User: The target is a DUF1508 domain-containing protein.

Target sequence: MAKFVVNPTKKKDGFFFNLVASNGVIIGTSQTYRSSKSAQNGIESVRFNRNARIEDQTVAGYEVLTNPKYELYDDAEGFRFRLKAMNGDVVFTSQSYASKSNAKNGIESIRKHAEEAKVEIAGN

Starting binder sequence: SLKERIAELKRQMRQASKEFMVAFRKRKASGSEEERARNKAIMKANEQKYQTLLAQLTEAEALQ

Structure prediction before any mutation:
Amino acid sequence: MAKFVVNPTKKKDGFFFNLVASNGVIIGTSQTYRSSKSAQNGIESVRFNRNARIEDQTVAGYEVLTNPKYELYDDAEGFRFRLKAMNGDVVFTSQSYASKSNAKNGIESIRKHAEEAKVEIAGN
Amino acid sequence: SLKERIAELKRQMRQASKEFMVAFRKRKASGSEEERARNKAIMKANEQKYQTLLAQLTEAEALQ
Repeated sequence: MAKFVVNPTKKKDGFFFNLVASNGVIIGTSQTYRSSKSAQNGIESVRFNRNARIEDQTVAGYEVLTNPKYELYDDAEGFRFRLKAMNGDVVFTSQSYASKSNAKNGIESIRKHAEEAKVEIAGN
Repeated sequence: SLKERIAELKRQMRQASKEFMVAFRKRKASGSEEERARNKAIMKANEQKYQTLLAQLTEAEALQ
């Protein structure tokens, strides 16, 4: 099943988590946290907000939603989404997707699996 | 009013999230299995409450 994996940063100045699908694909990556414990708090925020509405910023004239929300946007690399908690903090930013449909599938994966996804602390 | 309902829903969501996180931290700190189970139950109850409130918020904001 999908899992959250907490890793130290490469510079070892913090921690982040990935949400990893059962096939090993990284759905997205958190912001950097100062500690493993704060990264785990971030995981709980993803679980809480998994069913937030999607603000599709790729549509001209889109409706601005209040938090919590997913923000779906595009950039030079493709389509991405980020999950914002009630206080506006970005908890999680997705990988780049080739299509909006694929990005929405990533959100659906979070909605279906984040509640029960286990937490693994990576490394030695 | 609808504005007042939305504000109250958000207030309740913040409270449920806070109560969940308090229980989460107590569960990690707790030594006894009985206390861990109690805090796990508090976590579950508040997570379910948050999801119910989020659904209500979504419906309320759609009516604006």

All structures and effects on binding here come from a model's predictions, not from measurements. What does Tyr50Val + Thr58Glu do to the binder?

Expert: Predicted binding is greatly reduced, and the model finds no reliable pose. In the starting design, Tyr50 on the binder's second helix lies against target Phe48 and hydrogen-bonds to Asn49, while Thr58 rests on target Arg53. Valine has neither tyrosine's reach nor its hydroxyl, a plausible cause, though the two replacements cannot be separated here.

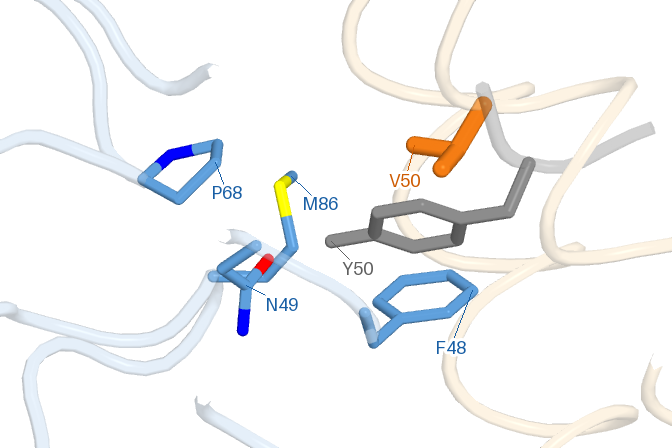
Tyr50Val is shown near target Phe48 and Asn49, with the old side chain gray, the new one orange and target residues blue. Dashes in these pictures mark polar contacts in a single prediction; the description keeps to bonds found in a majority of the models.

User: What about Leu54Met + Leu57Gln?

Expert: This pair is predicted to be deleterious. Leu54 sits against target Asn51 and Pro68, whereas methionine exchanges Pro68 for Ala52. Leu57 only grazes Pro68, and glutamine there hydrogen-bonds to target Thr66 and the Asn67 backbone, but binder Lys10 loses its own bond to Thr66. The new bonds may not repay these losses.

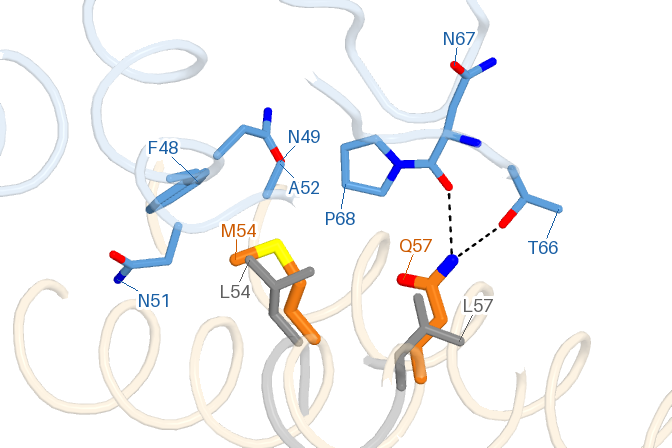
Leu54Met + Leu57Gln is shown with target Asn51, Ala52, Thr66, Asn67 and Pro68.

User: And Lys10Phe + Gln51Trp?

Expert: Predicted binding is essentially unchanged, so the starting design remains the current lead. The binder adopts a different pose, however. Lys10, on the first helix, contacts target Thr66 and Met86, while phenylalanine meets Glu63 and Leu65. Gln51 hydrogen-bonds to the target's Phe48 backbone and Asn51, while tryptophan spreads across Phe48, Asn49, Asn51, Ala52 and Pro68. Broader packing may make up for the missing hydrogen bonds.

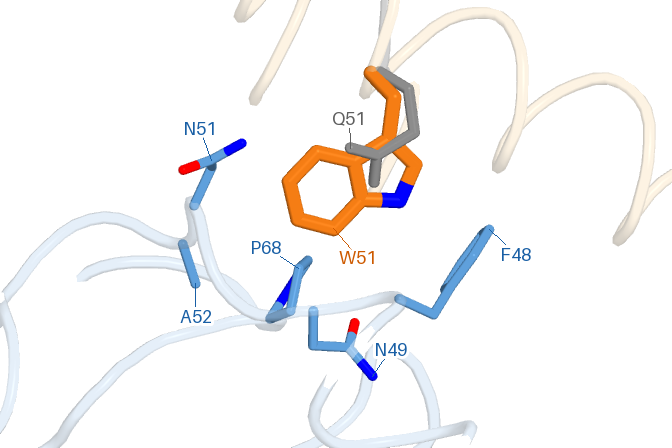
Gln51Trp is shown near target Phe48, Asn51 and Pro68, with the old binder laid onto the new pose.

User: How does Thr58Asp + Glu61Gln fare?

Expert: It is predicted to be beneficial and becomes the current lead. Asp58 lies against target Arg53, as threonine does. Gln61 gives up glutamate's salt bridge to Arg53 but stays in contact, packs against Leu65, and hydrogen-bonds to Glu63 and the Thr66 backbone. Binder Lys10 and Leu57 also settle against Thr66. A neutral amide may suit the neighborhood of acidic Glu63 while aspartate keeps a negative charge near Arg53, but neither replacement is tested alone.

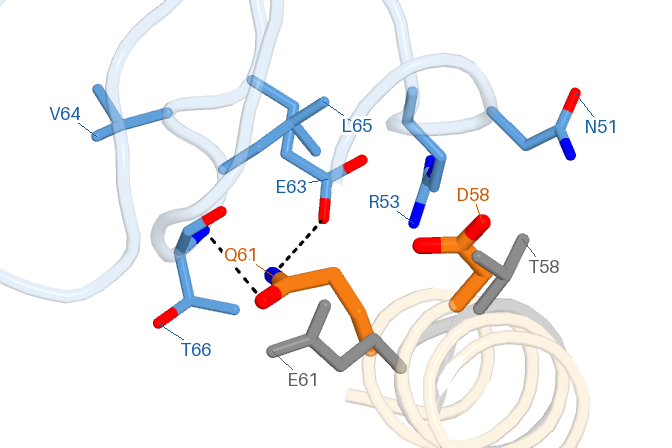
Thr58Asp + Glu61Gln is shown with target Arg53, Glu63, Leu65 and Thr66.

User: Building on that, what does Arg14Tyr + Gln51Asp do?

Expert: Predicted binding falls sharply, leaving no trustworthy pose. In the current lead, Arg14 rests on target Met86, and Gln51 bonds to the target's Phe48 backbone and Asn51. Aspartate is shorter and cannot donate a hydrogen bond as an amide does, though the rigid ring at position 14 could also be responsible.

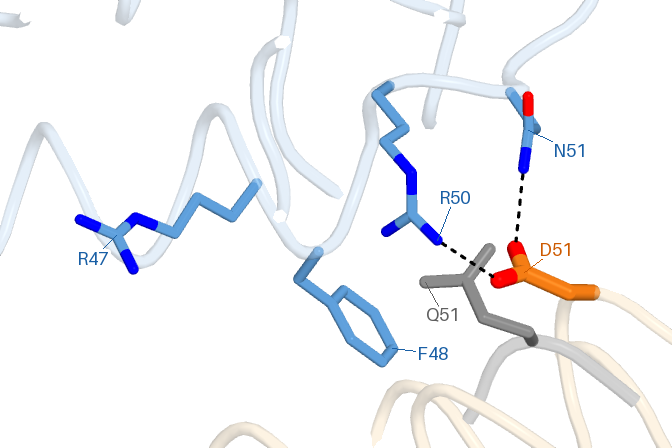
Gln51Asp is shown with target Phe48, Arg50 and Asn51.

User: What happens with Arg25Phe + Leu57Ile?

Expert: The step is predicted to be strongly deleterious. Phe25 packs against target Lys37, removing the like-charge pairing that arginine makes there, which looks helpful. Ile57, branched closer to the backbone, keeps only faint contact with target Thr66, where leucine fits snugly. These contacts do not explain so large a drop.

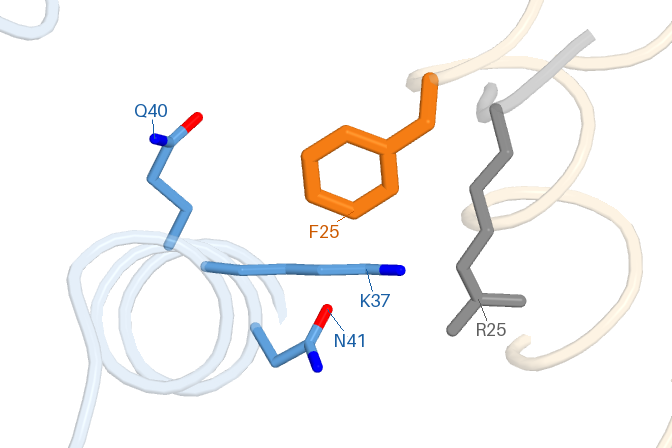
Arg25Phe is shown with target Lys37, Gln40 and Asn41.

User: What is the effect of Tyr50Phe + Gln51Leu?

Expert: Predicted binding is much reduced, and the binder cannot be placed with confidence. Both replacements remove polar groups: the hydroxyl that bonds to target Asn49, and the amide that bonds to target Asn51 and the Phe48 backbone. This end of the target helix and the following loop may need polar partners as well as packing.

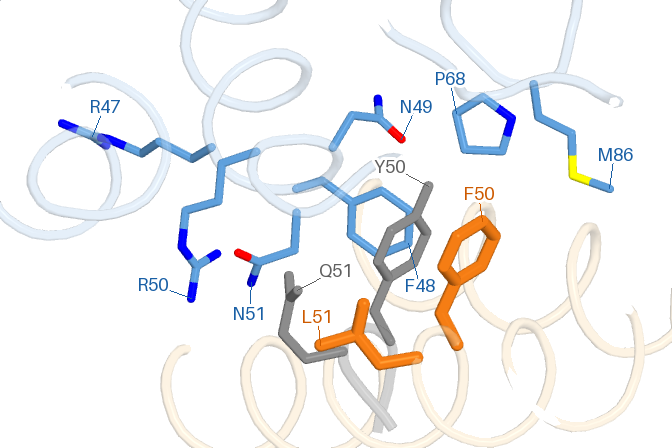
Tyr50Phe + Gln51Leu is shown with target Phe48, Asn49 and Asn51.

User: And Gln51Glu + Leu57Gln?

Expert: A large loss of binding is predicted, with no dependable pose. Glutamate matches Gln51 in shape but only accepts hydrogen bonds, so it could not satisfy a backbone carbonyl at target Phe48. Glutamine at 57 also puts a polar group where leucine covers target Thr66. Either could contribute.

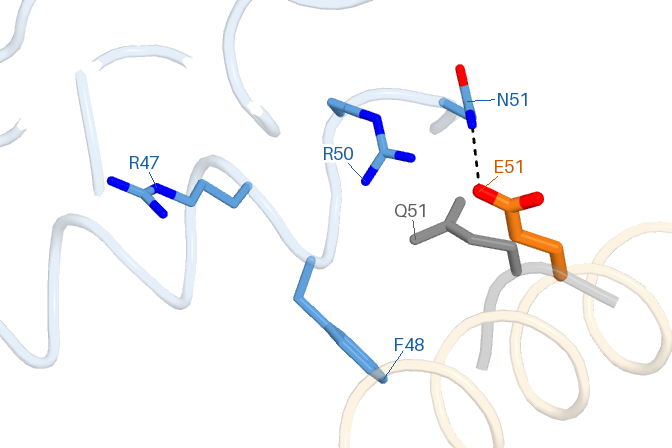
Gln51Glu is shown with target Phe48, Arg50 and Asn51.

User: How about Gln51Arg + Leu54Phe?

Expert: This combination is predicted to be highly deleterious, and its pose is uncertain. Arginine can donate hydrogen bonds, but it is longer than Gln51 and brings positive charge toward target Arg50. Phenylalanine may be too bulky for the place Leu54 fills against target Asn51 and Pro68.

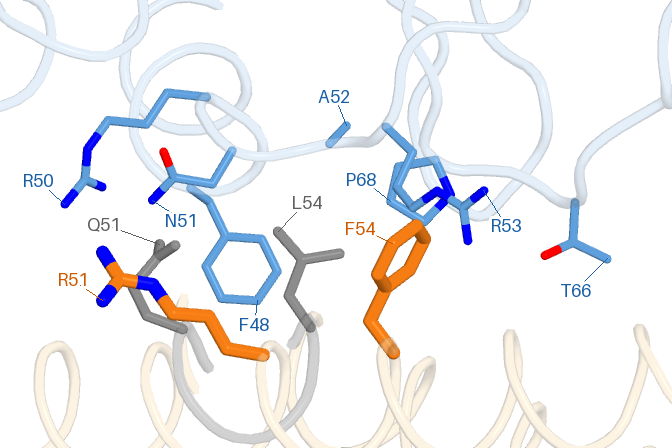
Gln51Arg + Leu54Phe is shown with target Phe48, Arg50, Asn51 and Pro68.

User: What does Phe20Leu + Glu47Phe give?

Expert: It gives greatly reduced predicted binding and no convincing pose. In the current lead, Phe20 lies against target Glu44 and Phe48, while Glu47 contacts Phe48 and forms a salt bridge with Arg50, though it sits close to the target's acidic Glu115. Leucine offers less surface than the ring, and phenylalanine at 47 brings an uncharged group among charged neighbors. Both are possible causes.

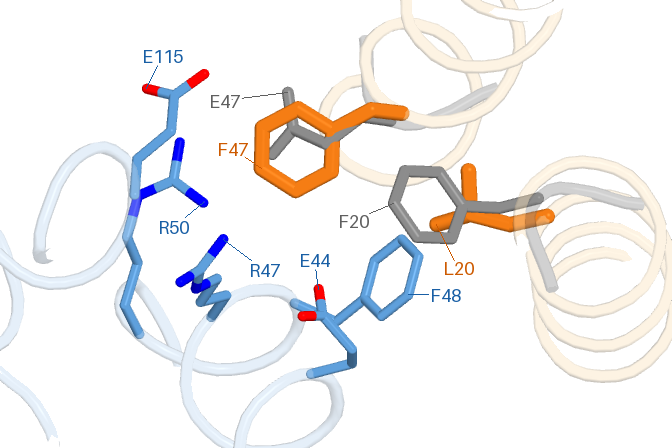
Phe20Leu + Glu47Phe is shown near target Glu44, Phe48, Arg50 and Glu115, with the variant laid onto the earlier design's pose.

User: And Glu47Lys on its own?

Expert: Predicted binding is improved, making this the current lead. Lysine keeps the contact with target Phe48 and exchanges the Arg50 salt bridge for bridges to Glu44 and Glu115, also packing against Glu115. Reversing the charge turns a likely repulsion into an attraction, which suggests that the acidic residues matter more at this spot than Arg50 does.

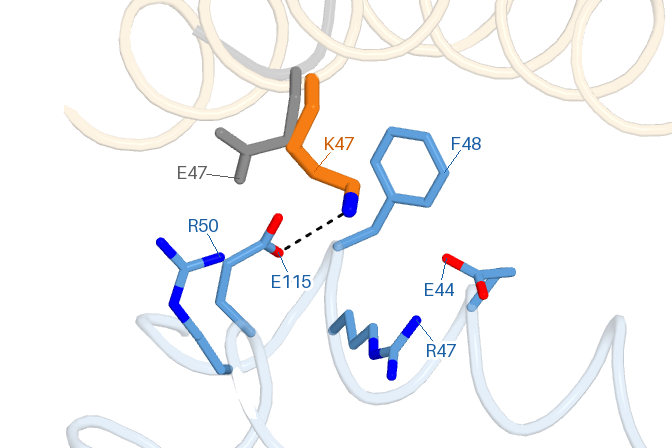
Glu47Lys is shown with target Glu44, Phe48, Arg50 and Glu115.

User: What about Tyr50Phe alone?

Expert: It is predicted to be strongly deleterious. The ring still lies against target Phe48 and Asn49, but the hydrogen bond to Asn49 is gone, and farther along the helix binder Gln61 loses its packing against target Thr66. Since only the hydroxyl is removed, that group appears to be an important anchor. Its absence may also account for much of the loss in the earlier steps that replace Tyr50.

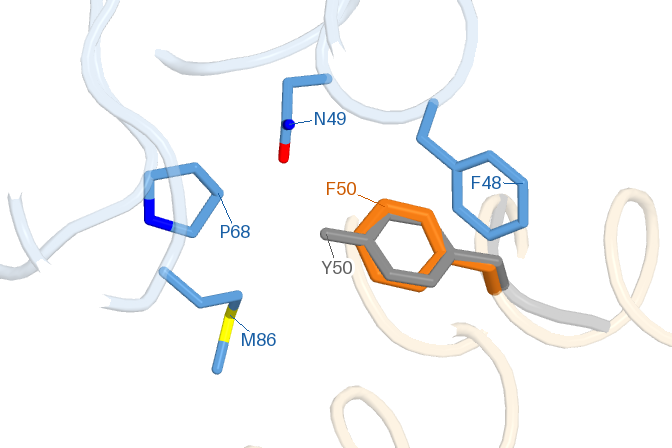
Tyr50Phe is shown with target Phe48, Asn49, Pro68 and Met86.

User: How does Ser17Gln + Phe24Tyr turn out?

Expert: The pair is predicted to be beneficial and is carried forward in the current lead. Ser17 hardly reaches target Phe48, while the longer glutamine packs against it. Tyr24 leaves the contact phenylalanine makes with target Glu44 and only brushes Gln40. Binder Met21 also loses contact with target Asn41, and binder Lys28 comes near the like-charged target Lys37. Fuller coverage of Phe48 is the likeliest gain, although Gln17 is not tested separately.

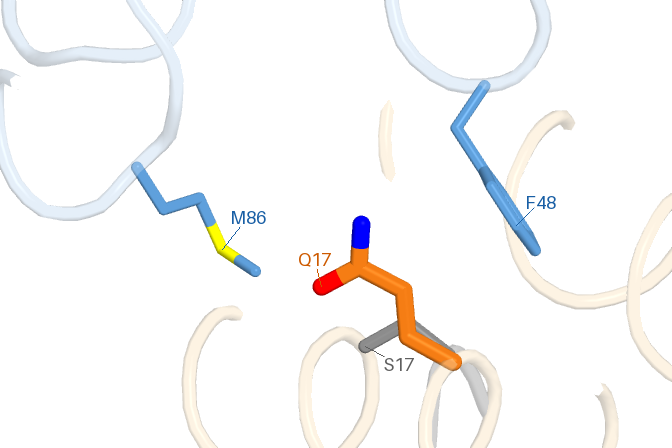
Ser17Gln is shown with target Phe48 and Met86.

User: What does Leu54Pro do?

Expert: Predicted binding drops steeply, and no credible pose remains. Proline cannot match leucine's reach toward target Asn51 and Pro68. It also lacks the backbone NH that a helix uses for hydrogen bonding, so it probably distorts the segment carrying binder Tyr50 and Gln51.

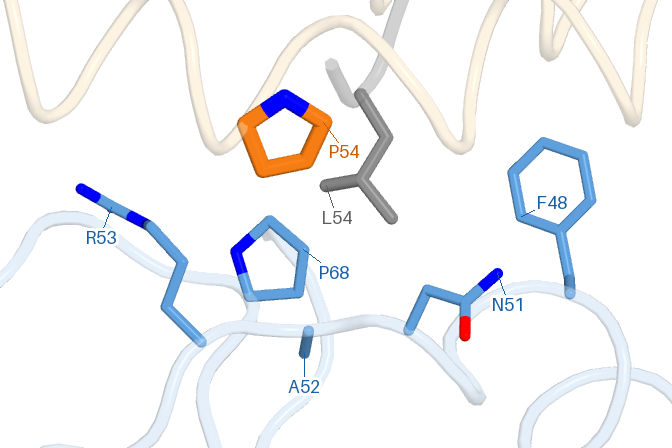
Leu54Pro is shown with target Asn51, Ala52 and Pro68.

User: And Arg14Met + Tyr50Leu?

Expert: This step is predicted to be very deleterious, with the binder's position left in doubt. Methionine could in principle take over Arg14's packing against target Met86. Leucine, however, lacks both the ring that meets target Phe48 and the hydroxyl that bonds to Asn49. Given the result for Tyr50Phe alone, position 50 is the likelier cause.

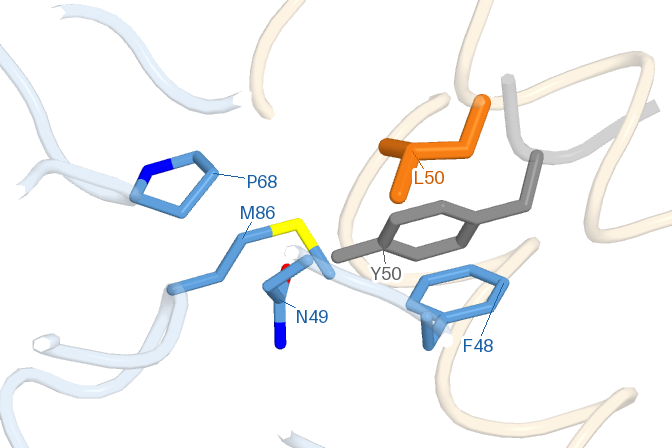
Tyr50Leu is shown with target Phe48, Asn49, Pro68 and Met86.

User: What comes of Gln51Lys + Leu57Asn?

Expert: Predicted binding is severely reduced, without a reliable pose. Lysine replaces the amide that bonds to the target's Phe48 backbone and Asn51 with a positive charge near Arg50. Asparagine is far more polar than the leucine lying on target Thr66. The share of each is unknown.

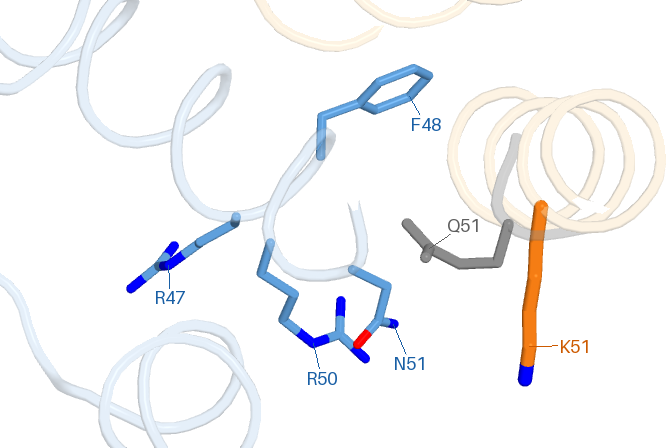
Gln51Lys is shown with target Phe48, Arg50 and Asn51.

User: How about Gln17Met + Asp58Gly?

Expert: The prediction is a strongly deleterious effect. Met17 still contacts target Phe48. Asp58, which in the current lead both packs against target Arg53 and forms a salt bridge with it, gives way to a glycine with only a backbone hydrogen bond there. Binder Gln51 gains contact with target Arg50, and binder Leu54 with Asn49 and Ala52, but these do not compensate. The missing charge and glycine's tendency to loosen helices are plausible explanations.

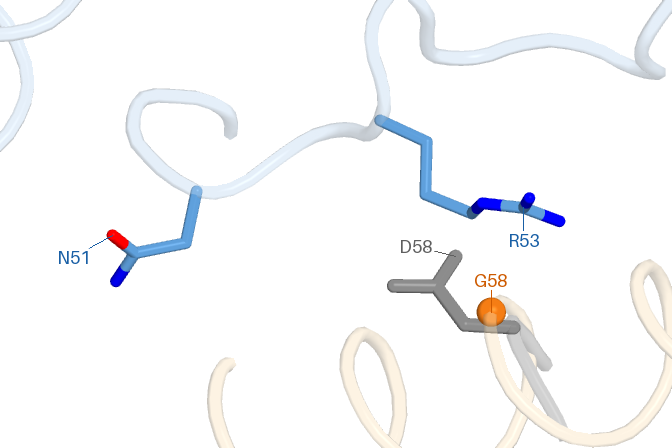
Asp58Gly is shown with target Asn51 and Arg53.

User: And Lys10Glu + Leu54Phe?

Expert: Predicted binding is greatly reduced, and no pose can be trusted. Lys10 contacts target Thr66 and Met86 and hydrogen-bonds to Thr66 and the Asn67 backbone, a donor role that glutamate cannot fill. Phenylalanine at 54 may again crowd target Asn51 and Pro68, although it is never tested alone.

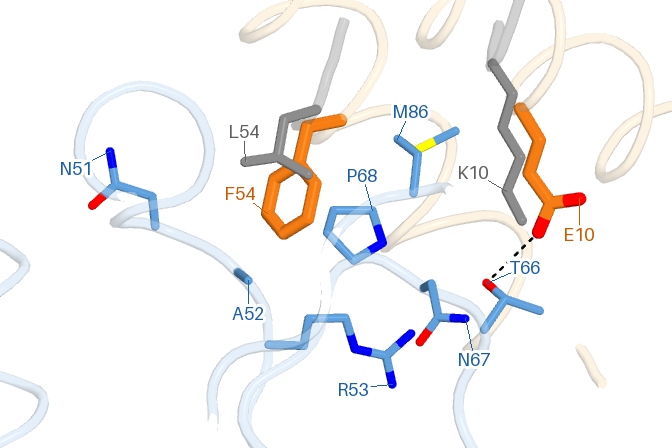
Lys10Glu + Leu54Phe is shown with target Asn51, Thr66, Asn67, Pro68 and Met86.

User: Which design comes out best overall?

Expert: It is the one carrying Ser17Gln + Phe24Tyr + Glu47Lys + Thr58Asp + Glu61Gln. Its predicted binding is much improved over the start, and its interface is modelled with confidence.

Final sequence: SLKERIAELKRQMRQAQKEFMVAYRKRKASGSEEERARNKAIMKANKQKYQTLLAQLDEAQALQ

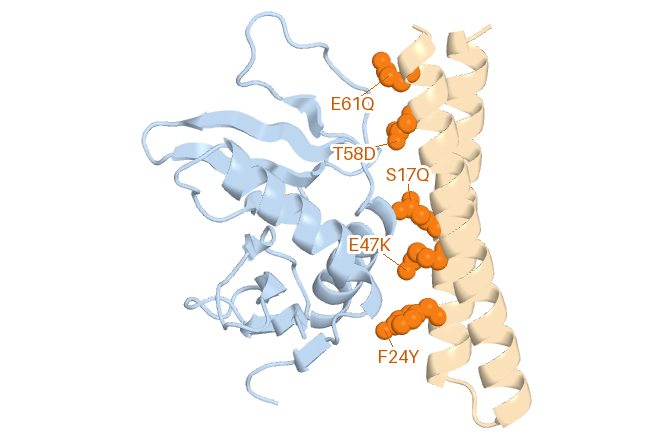
The final complex is shown with the target pale blue, the binder pale orange and side chains that differ from the start as orange spheres.

User: What does this target want from a binder?

Expert: The predictions favor surrounding target Phe48 with binder Gln17, Phe20, Lys47 and Tyr50. The clearest evidence, from single replacements, supports a tyrosine at 50 whose hydroxyl reaches target Asn49, and a positive side chain at 47 facing target Glu44 and Glu115.

Paired replacements give less certain support to a neutral amide at 51 for the target's Phe48 backbone and Asn51, though tryptophan is tolerated alongside Phe10 in another pose. They also favor leucines at 54 and 57 against target Pro68 and Thr66, aspartate at 58 for Arg53, and glutamine at 61 beside Leu65 and Thr66. On the first helix, Lys10 donates hydrogen bonds to the target's Thr66 and Asn67, while Met13 and Arg14 cover Met86.

The predictions argue against losing the Tyr50 hydroxyl or putting proline at 54. More tentatively, they disfavor a charge at 51, an aromatic ring at 54, polar residues at 57, glycine at 58 and an acid at 10.